Mutating an antibody Fv against a bacterial FHA domain-containing protein

The target is a bacterial FHA domain-containing protein, whose residues appear below without a prefix: MAHRYKLGKGETCSLLVEEESISPEHAVFIDCGDYLRIEDISKNGTYLVRHSVRRRLTKHVIEPLRNDDVLFFGYMDQAFDVHEIFSQIKAMRLPVGSQRVRCGVHGIIHMENKRCPLCPP

The starting Fv, with its heavy (H:) and light (L:) chains each numbered sequentially, is: VH: QVQLQQSGAELVKPGASVKLSCKASGYTFTKYFMYWVKQRPGQGLEWIGEIYTRRGKTNFNEKFKSKATLTVDKSSSTAYMQLSSLTSEDSAVYYCTRAWRIQYWGQGTLVTVSA VL: DIQMTQSPASLSVSVGETVTITCRASENIDEFLAWYQQKQGKSPQLLVYAADKLADGVPSRFSGSGSGTQYSLKINSLQSEDFGSYYCQHTYKRPFTFGGGTKLEIK

A model of the two together, with the target as the first chain:
């Protein structure tokens, strides 16, 4: 089960951003191990910059993020590197190897943060 | 208070280069893009390009790609623009601005290219 | 590159009148549109961002509107301090080009 991390100015958010245009619960990051997915749930929007193009994320639609993506939340001028967000989320994880999962393809048990040994890299 | 303090006016010869500076204060320099904007006397504004201060990555208006070089010094919170091979067309006021809403502008640096 | 066509280029009006300045983008800019005011000898100042959001401290007599490729800045009940130059800019994709400007003068 992928872990979810809320970003916003509310008390329940693991990624706290205290700014007027930010929703109490603004976005949800989904930790997929090697990459993040994002869901915008905000009032004022979440904006993705990829390949020099800015676009508003569709609210309540889950999308994959790339390492070199940059995000803007609400009307903030501050740039948020997906690399930096991912590093913060990695620091919030349970200790390496603390959970085990079953591979959906091969059925073997492996550590949550490792690829199945029988899956190609 | 956010401030963008630009270097003083420049009087330079055609063919020379000049390096303009923009010192930021009152915020975390590495969390924002910096833009540069040109304004010739009696003319409008032209976007020159940007630098992401954290990574040093630049993007340029193609018109200025061979004219301008953008750099930063993170330790002094200062952005730089070097203009090369100057001509009279480069005589202008040059602004630095903090993206994205461009709420904060430097006071501008006048560059005069005089034979 | 996205071209920004701003009109009118100049306008001569009296205090108290209402003015509309328009800006057309050559392609959809999805409301990534800002308006700036520049007074003689000063740096530009942000008036409107995201097409219709007023920057902090901007009087409510200013309003922005538009979507897609068509955008407007409206100034109701002009004041003497509103005379100067106005520029639109998109921030949709690089390069972030400006409109040609509108000079607003006292009649």
């Amino acid at each position: 089960m992928a872990h979810r991390y809320k970003l916003g100015k509310g008390e329940t958010c693991s990624l706290l951003v205290e700014e007027e245009s930010i929703s109490p619960e603004h976005a949800v990051f989904i930790d997929c191990g090697d990459y993040l997915r994002i869901e915008d749930i905000s009032k004022n929007g979440t904006y993705l910059v990829r390949h020099s193009v800015r676009r508003r994320l569709t609210k309540h639609v889950i999308e994959p993020l790339r390492n070199d993506d940059v995000l803007f939340f609400g009307y903030m001028d501050q740039a948020f590197d997906v690399h930096e967000i991912f590093s913060q989320i990695k620091a919030m994880r349970l200790p390496v190897g603390s959970q085990r999962v079953r591979c959906g393809v091969h059925g073997i048990i492996h550590m949550e943060n490792k690829r199945c040994p029988l899956c190609p890299p | 208070q956010v401030q963008l303090q630009q270097s003083g006016a420049e009087l330079v010869k055609p063919g020379a280069s000049v390096k303009l500076s923009c010192k930021a204060s009152g915020y975390t320099f590495t969390k924002y893009f910096m833009y540069w904007v040109k304004q010739r006397p009696g003319q409008g504004l032209e976007w020159i390009g940007e630098i992401y201060t954290r990574r040093g990555k630049t993007n340029f208006n193609e018109k200025f790609k061979s004219k301008a070089t953008l750099t930063v010094d993170k330790s002094s919170s200062t952005a730089y623009m070097q203009l090369s091979s100057l001509t009279s067309e480069d005589s202008a006021v040059y602004y630095c601005t903090r993206a994205w809403r461009i709420q904060y502008w430097g006071q501008g640096t006048l560059v005069t290219v005089s034979a | 590159d996205i071209q920004m066509t701003q009109s009118p280029a100049s306008l001569s009006v009296s205090v108290g009148e209402t003015v509309t300045i328009t800006c057309r983008a050559s392609e959809n800019i999805d409301e990534f549109l800002a308006w700036y005011q520049q007074k003689q000898g000063k740096s530009p100042q942000l008036l409107v961002y995201a097409a219709d959001k007023l920057a902090d401290g901007v009087p409510s007599r200013f309003s922005g509107s538009g979507s897609g490729t068509q955008y407007s800045l409206k100034i109701n009940s002009l004041q003497s301090e509103d005379f100067g130059s106005y520029y639109c800019q998109h921030t949709y994709k690089r390069p972030f080009t400006f409109g040609g400007g509108t000079k607003l003068e006292i009649k």

All structures here are modelled, and every effect on binding is a prediction drawn from them rather than a measurement.

1. What happens when H:Arg54Phe in CDR-H2 is combined with H:Arg101Asn in CDR-H3? The modelled interaction gets stronger, and both mutations are carried forward. H:Arg54 only grazes the target's Asp81 and Glu84, whereas the phenylalanine ring rests against both. H:Asn101 keeps the arginine's hydrogen bond to the Tyr75 backbone, but gives up its packing on Tyr75 and its contacts with Asp77, including a salt bridge. Better packing at H:54 may outweigh that loss, though the round cannot separate the two effects.

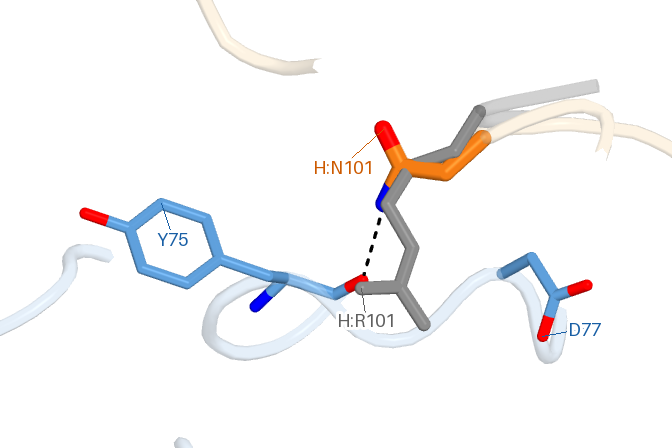
H:Arg101Asn beside the target's Tyr75 and Asp77, with the old side chain gray, the new one orange and target residues blue. Only one of the repeated predictions is pictured each time, with dashes for its possible hydrogen bonds; the text follows the consensus of the predictions, so the two can differ.

2. How does the design respond to H:Phe54Arg together with L:Lys53Gln in CDR-L2? It scores below the best design so far, which remains the round 1 design. The arginine packs against Glu84 and forms a salt bridge with it, but the ring's contact with Asp81 is gone. Glutamine at L:53 lies against Tyr75 just as lysine does. The visible change is therefore at H:54, suggesting that broad packing may be worth more there than an exposed charge pair.

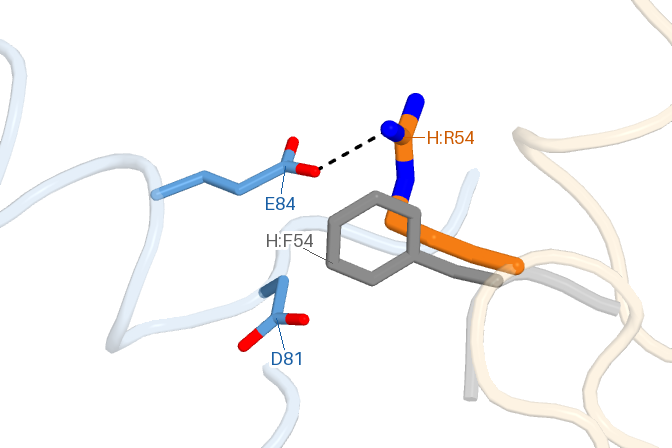
H:Phe54Arg with the target's Asp81 and Glu84.

3. What about H:Arg55Ile in CDR-H2 and L:Tyr92Pro in CDR-L3? The pair is predicted to diminish binding sharply and is dropped. H:Arg55 makes a salt bridge with Asp81 that isoleucine cannot supply. L:Tyr92 only brushes the target's Arg54, but proline restricts the backbone and could reshape the loop. The variant has no reliable bound arrangement, so either explanation is an inference.

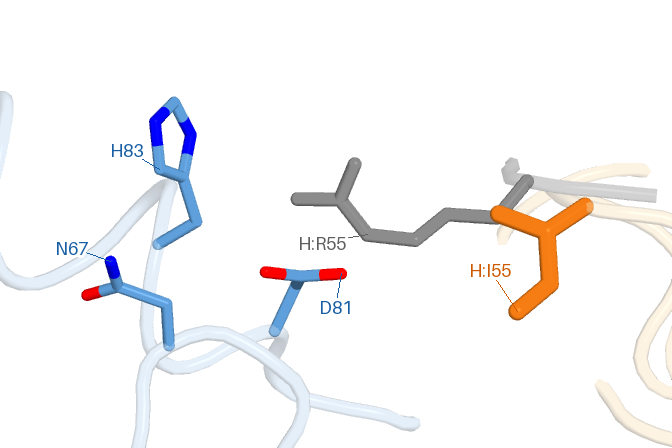
H:Arg55Ile with the target's Asn67, Asp81 and His83.

4. Suppose the round brings H:Asn101Ser and L:Tyr92Trp: what follows? This is expected to be a much weaker binder, and neither mutation stays. The model cannot place it on the target with confidence. Serine may be too short to keep the asparagine's hydrogen bond to the Tyr75 backbone, and tryptophan adds bulk where tyrosine hardly meets the target's Arg54. Both replacements of L:Tyr92 accompany large losses, but neither is tested alone.

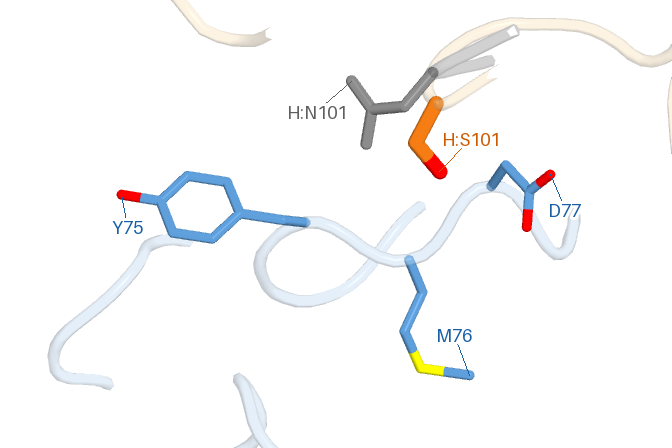
H:Asn101Ser with the target's Tyr75, Met76 and Asp77.

5. What does H:Tyr32Trp do by itself in CDR-H1? The modelled interaction gets far weaker, so tyrosine stays. It packs against Asp77 and Gln78, while the tryptophan variant finds no dependable way to sit on the target. With a single mutation, the loss belongs to this position. Being aromatic is evidently not enough, and the size of the ring or its hydroxyl probably matters.

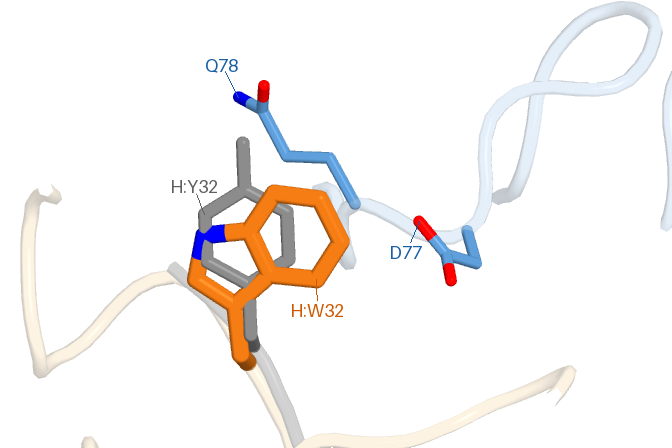
H:Tyr32Trp with the target's Asp77 and Gln78.

6. And H:Tyr52His, alone in CDR-H2? It is computed to be strongly unfavorable and is set aside. In the best design so far, H:Tyr52 lies across Val70, Ala79 and Asp81 and hydrogen bonds to Asp81. The histidine variant's placement is uncertain. A smaller, more polar ring probably cannot both cover the hydrophobic residues and reach the carboxylate.

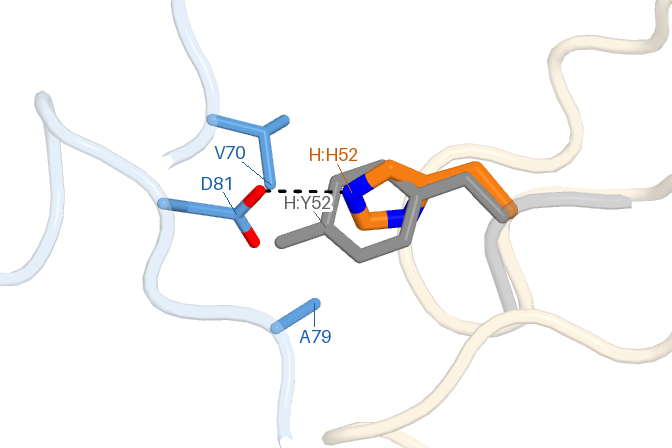
H:Tyr52His with the target's Val70, Ala79 and Asp81.

7. How do H:Tyr32Leu and H:Phe54Trp fare together? They score far below the best design so far and are discarded, with no trustworthy complex to inspect. Leucine removes the flat ring that meets Asp77 and Gln78, and tryptophan enlarges the one that meets Asp81 and Glu84. Since H:32 is already known to be sensitive, this says little about tryptophan at H:54.

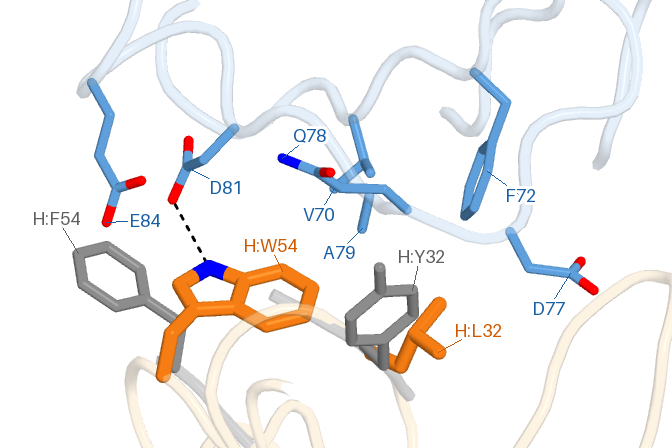
H:Phe54Trp and H:Tyr32Leu with the target's Val70, Phe72, Asp77, Gln78, Ala79, Asp81 and Glu84.

8. What comes of H:Tyr32Glu with the framework mutation L:Tyr49His? Predicted binding falls steeply, and both tyrosines are retained. Glutamate would put a negative charge beside Asp77, and histidine would offer a smaller ring where L:Tyr49 packs on Tyr75. No convincing bound structure emerges to check either idea. Repulsion may contribute, but what the tryptophan, leucine and glutamate variants share is the loss of tyrosine's particular fit at H:32.

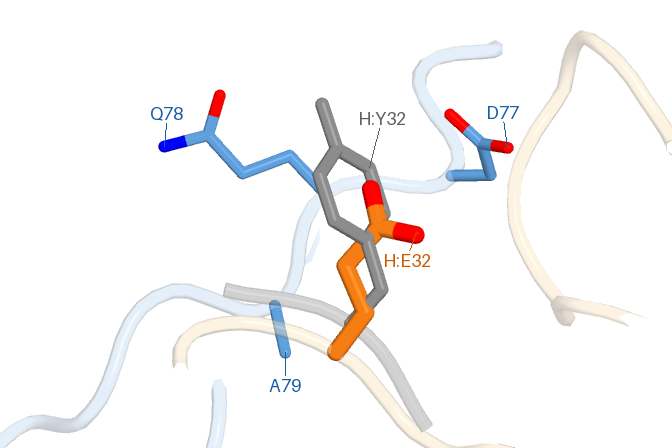
H:Tyr32Glu laid onto the earlier design's pose, with the target's Asp77, Gln78 and Ala79.

9. Where do H:Phe33Asn in CDR-H1 and H:Ala99Lys in CDR-H3 lead? They give what is expected to be a far weaker binder, and they go no further. H:Phe33 covers Phe72 and Ala79, a nonpolar patch that a small amide suits poorly. H:Ala99 just skims Asp77, and although lysine has the complementary charge, there may be no room for it. The variant's position on the target is unresolved, as is each mutation's share of the loss.

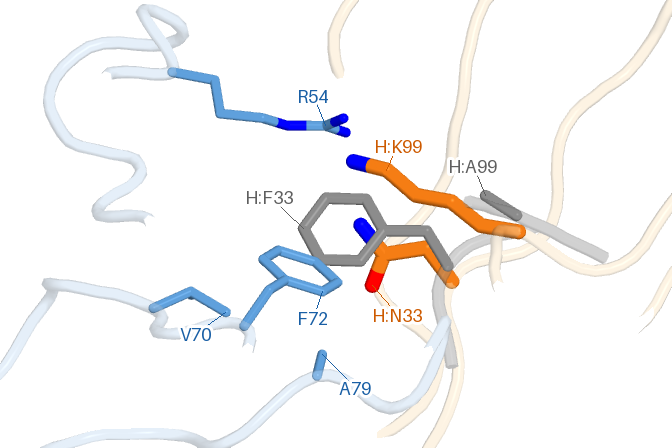
H:Phe33Asn and H:Ala99Lys laid onto the earlier design's pose, with the target's Arg54, Val70, Phe72 and Ala79.

10. What is the effect of H:Asn101Arg with L:Tyr49Lys? Predicted binding is about unchanged, so the round 1 design stands. H:101 exchanges its hydrogen bond to the Tyr75 backbone for one from its own backbone to Asp77. L:Lys49 keeps only a faint touch on Tyr75, where tyrosine packs, and H:Tyr35 gains a hydrogen bond to the target's Arg54. These changes may offset one another, and neither original side chain appears indispensable.

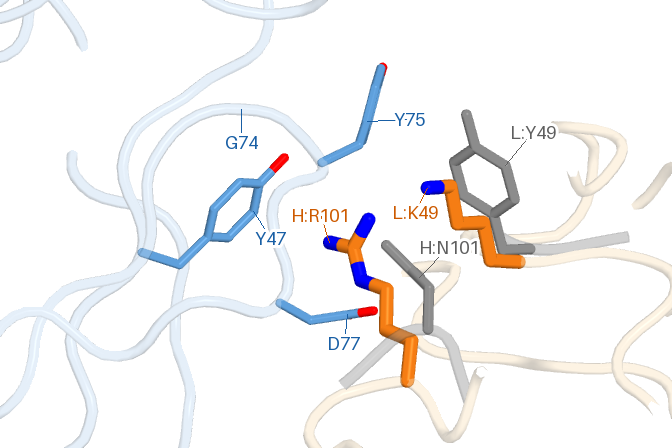
H:Asn101Arg and L:Tyr49Lys with the target's Tyr47, Gly74, Tyr75 and Asp77.

11. How does CDR-H2 respond to H:Phe54Glu and H:Asn59Thr? The combination is computed to be unfavorable and is not kept. In place of a ring packed on Asp81 and Glu84, glutamate brings a like charge close to Glu84. The shorter threonine loses the asparagine's hydrogen bond to Ser52 and hardly reaches that residue. Both changes plausibly cost something.

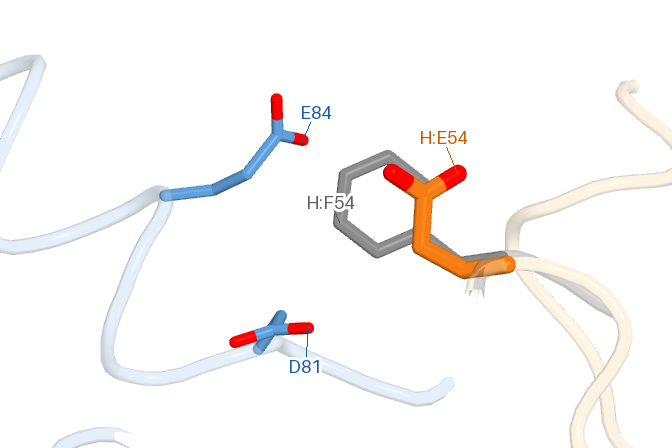
H:Phe54Glu with the target's Asp81 and Glu84.

12. What does H:Asn59Gln do on its own? The modelled interaction holds about level, and asparagine stays. Glutamine preserves the hydrogen bond to Ser52 and adds some packing against it. The position seems to accept an amide of either length, with no clear reward for the extra contact.

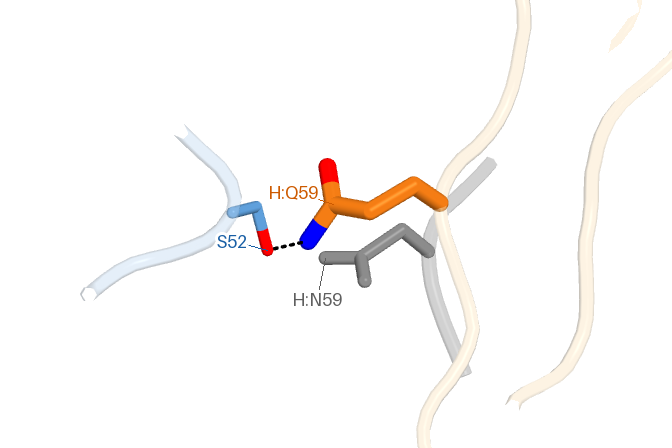
H:Asn59Gln with the target's Ser52.

13. What happens with H:Trp100Ile in CDR-H3 alongside L:Lys53Gln? The variant scores about even with the best design so far and does not replace it. Tryptophan packs on the target's Tyr47, Arg54, Phe72 and Asp77. Isoleucine keeps only the packing on Phe72, but its backbone hydrogen bonds to Asp77, and H:Phe33 gains contact with Val70. L:Gln53 again lies on Tyr75. The large ring at H:100 thus looks replaceable, despite its many neighbors.

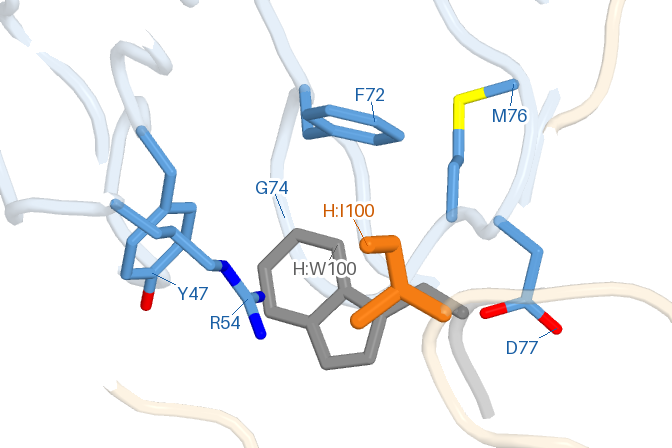
H:Trp100Ile with the target's Tyr47, Arg54, Phe72, Gly74, Met76 and Asp77.

14. And how does H:Asn59Lys fare alone? It is predicted to diminish binding and is dropped. Lysine lies against Ser52 without making the hydrogen bond that asparagine and glutamine both make. Together with the threonine variant, this suggests that an amide suits the spot better than contact alone.

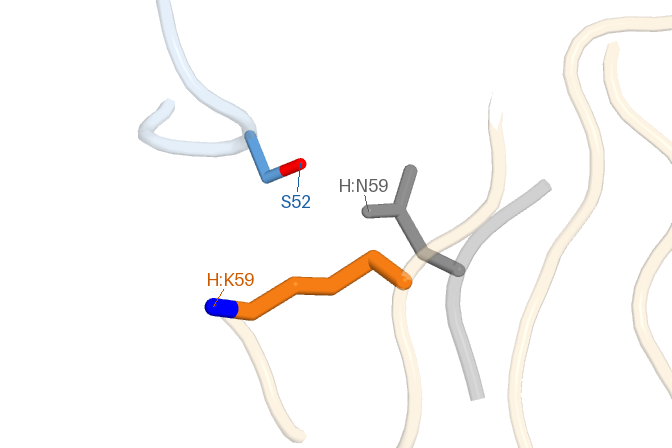
H:Asn59Lys with the target's Ser52.

15. What results from the adjacent mutations H:Ala99Gly and H:Trp100Arg? They are predicted to boost binding, and both join the best design so far. Arginine keeps the packing on Tyr47, Phe72 and Asp77 and adds hydrogen bonds to the backbones of Gly74 and Met76, though it comes near the like charge of the target's Arg54. Meanwhile H:Tyr35 gains a hydrogen bond to that arginine, and H:Asn101 gains one to Asp77. Glycine, like alanine, scarcely meets Asp77, but may let the loop adjust. The new hydrogen bonds probably help, though neither mutation can be credited alone.

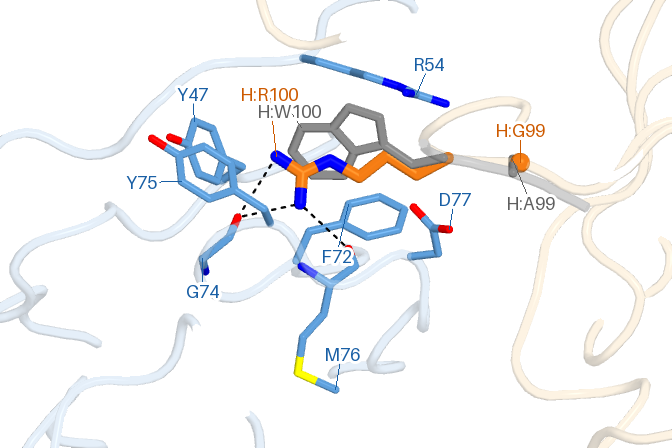
H:Trp100Arg and H:Ala99Gly with the target's Tyr47, Arg54, Phe72, Gly74, Tyr75, Met76 and Asp77.

16. What does L:Arg94Asn do in CDR-L3? The modelled interaction gets stronger, and the mutation is carried forward. The arginine only skims Val49, His51, Ser52 and Val53, and asparagine makes no lasting contact with the target, while H:Asn59 now packs on Ser52. These contacts do not readily explain the gain. Removing a long, poorly engaged positive side chain near the target's Arg54 may help.

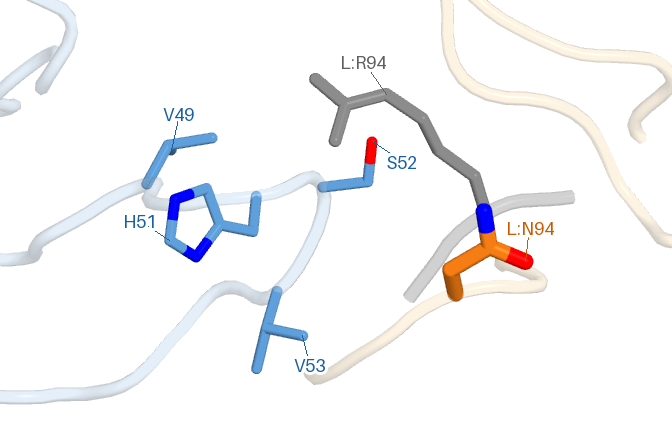
L:Arg94Asn with the target's Val49, His51, Ser52 and Val53.

17. How do H:Phe54Gly and H:Arg100Gln compare with the best design so far? They score below it and are not adopted. Glycine gives up the packing on Asp81 and Glu84, and H:Tyr52 loses its hydrogen bond to Asp81. Glutamine keeps the Phe72 contact and the bond to the Met76 backbone, and adds a bond to the target's Arg54, but loses the arginine's contacts with Tyr47, Gly74 and Asp77. A new salt bridge from H:Lys31 to Glu84 and a hydrogen bond from H:Asn59 to Ser52 apparently do not make up the difference.

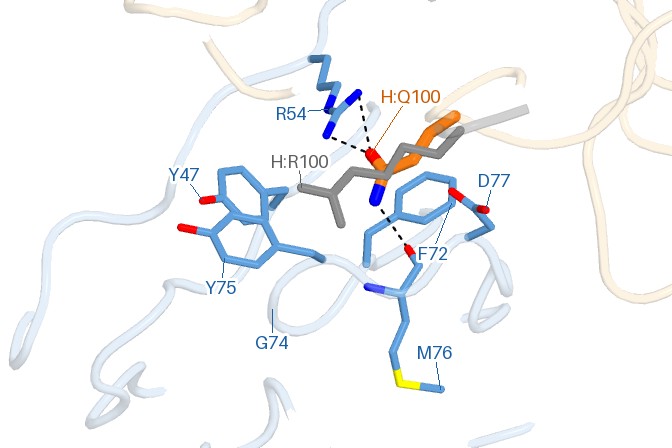
H:Arg100Gln with the target's Tyr47, Arg54, Phe72, Gly74, Tyr75, Met76 and Asp77.

The best design overall comes from round 16 and carries H:Arg54Phe, H:Ala99Gly, H:Trp100Arg, H:Arg101Asn and L:Arg94Asn. It is expected to be a much stronger binder than the start, and its interface is modelled with confidence.

Its sequence is: VH: QVQLQQSGAELVKPGASVKLSCKASGYTFTKYFMYWVKQRPGQGLEWIGEIYTFRGKTNFNEKFKSKATLTVDKSSSTAYMQLSSLTSEDSAVYYCTRGRNIQYWGQGTLVTVSA VL: DIQMTQSPASLSVSVGETVTITCRASENIDEFLAWYQQKQGKSPQLLVYAADKLADGVPSRFSGSGSGTQYSLKINSLQSEDFGSYYCQHTYKNPFTFGGGTKLEIK

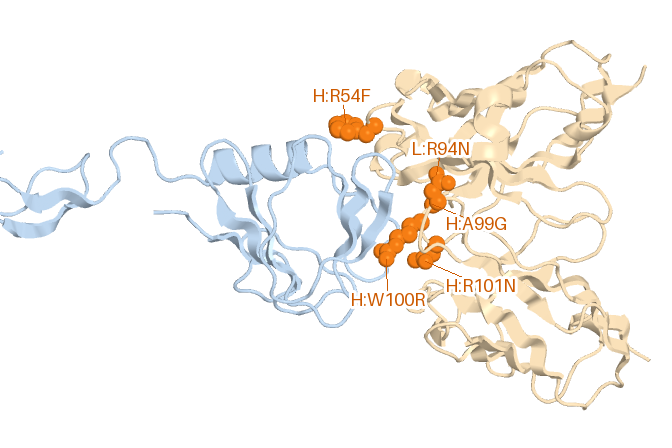
The whole final complex, with the target pale blue, the binder pale orange and the side chains that differ from the start as orange spheres.

So what does this target want from a binder? The predictions favor a closely fitted set of heavy-chain rings: H:Tyr32 against Asp77 and Gln78, H:Phe33 over Val70, Phe72 and Ala79, H:Tyr52 reaching from Val70 and Ala79 to Asp81, and H:Phe54 on Asp81 and Glu84. The evidence is firmest for the two tyrosines, where even another ring brings a large predicted loss.

Around them, the favored design pairs H:Arg55 with Asp81 and Glu84, H:Arg98 with Asp77, and H:Glu50 and H:Tyr35 with the target's Arg54, although only the first of these four is ever mutated. In CDR-H3, the predictions favor glycine at H:99 with arginine at H:100, followed by H:Asn101, so that polar side chains meet the backbone from Gly74 to Met76. The light chain contributes packing on Tyr47, Arg54 and Tyr75, and appears more forgiving at L:49 and L:53. An amide is preferred at H:59 beside Ser52, and asparagine is preferred to arginine at L:94.

The predictions argue against replacing H:Tyr32 or H:Tyr52 and against lysine at H:59. Less certainly, because the evidence comes from paired mutations, they discourage a charged side chain or glycine at H:54, lysine at H:99, serine at H:101, and the loss of H:Phe33, H:Arg55 or L:Tyr92.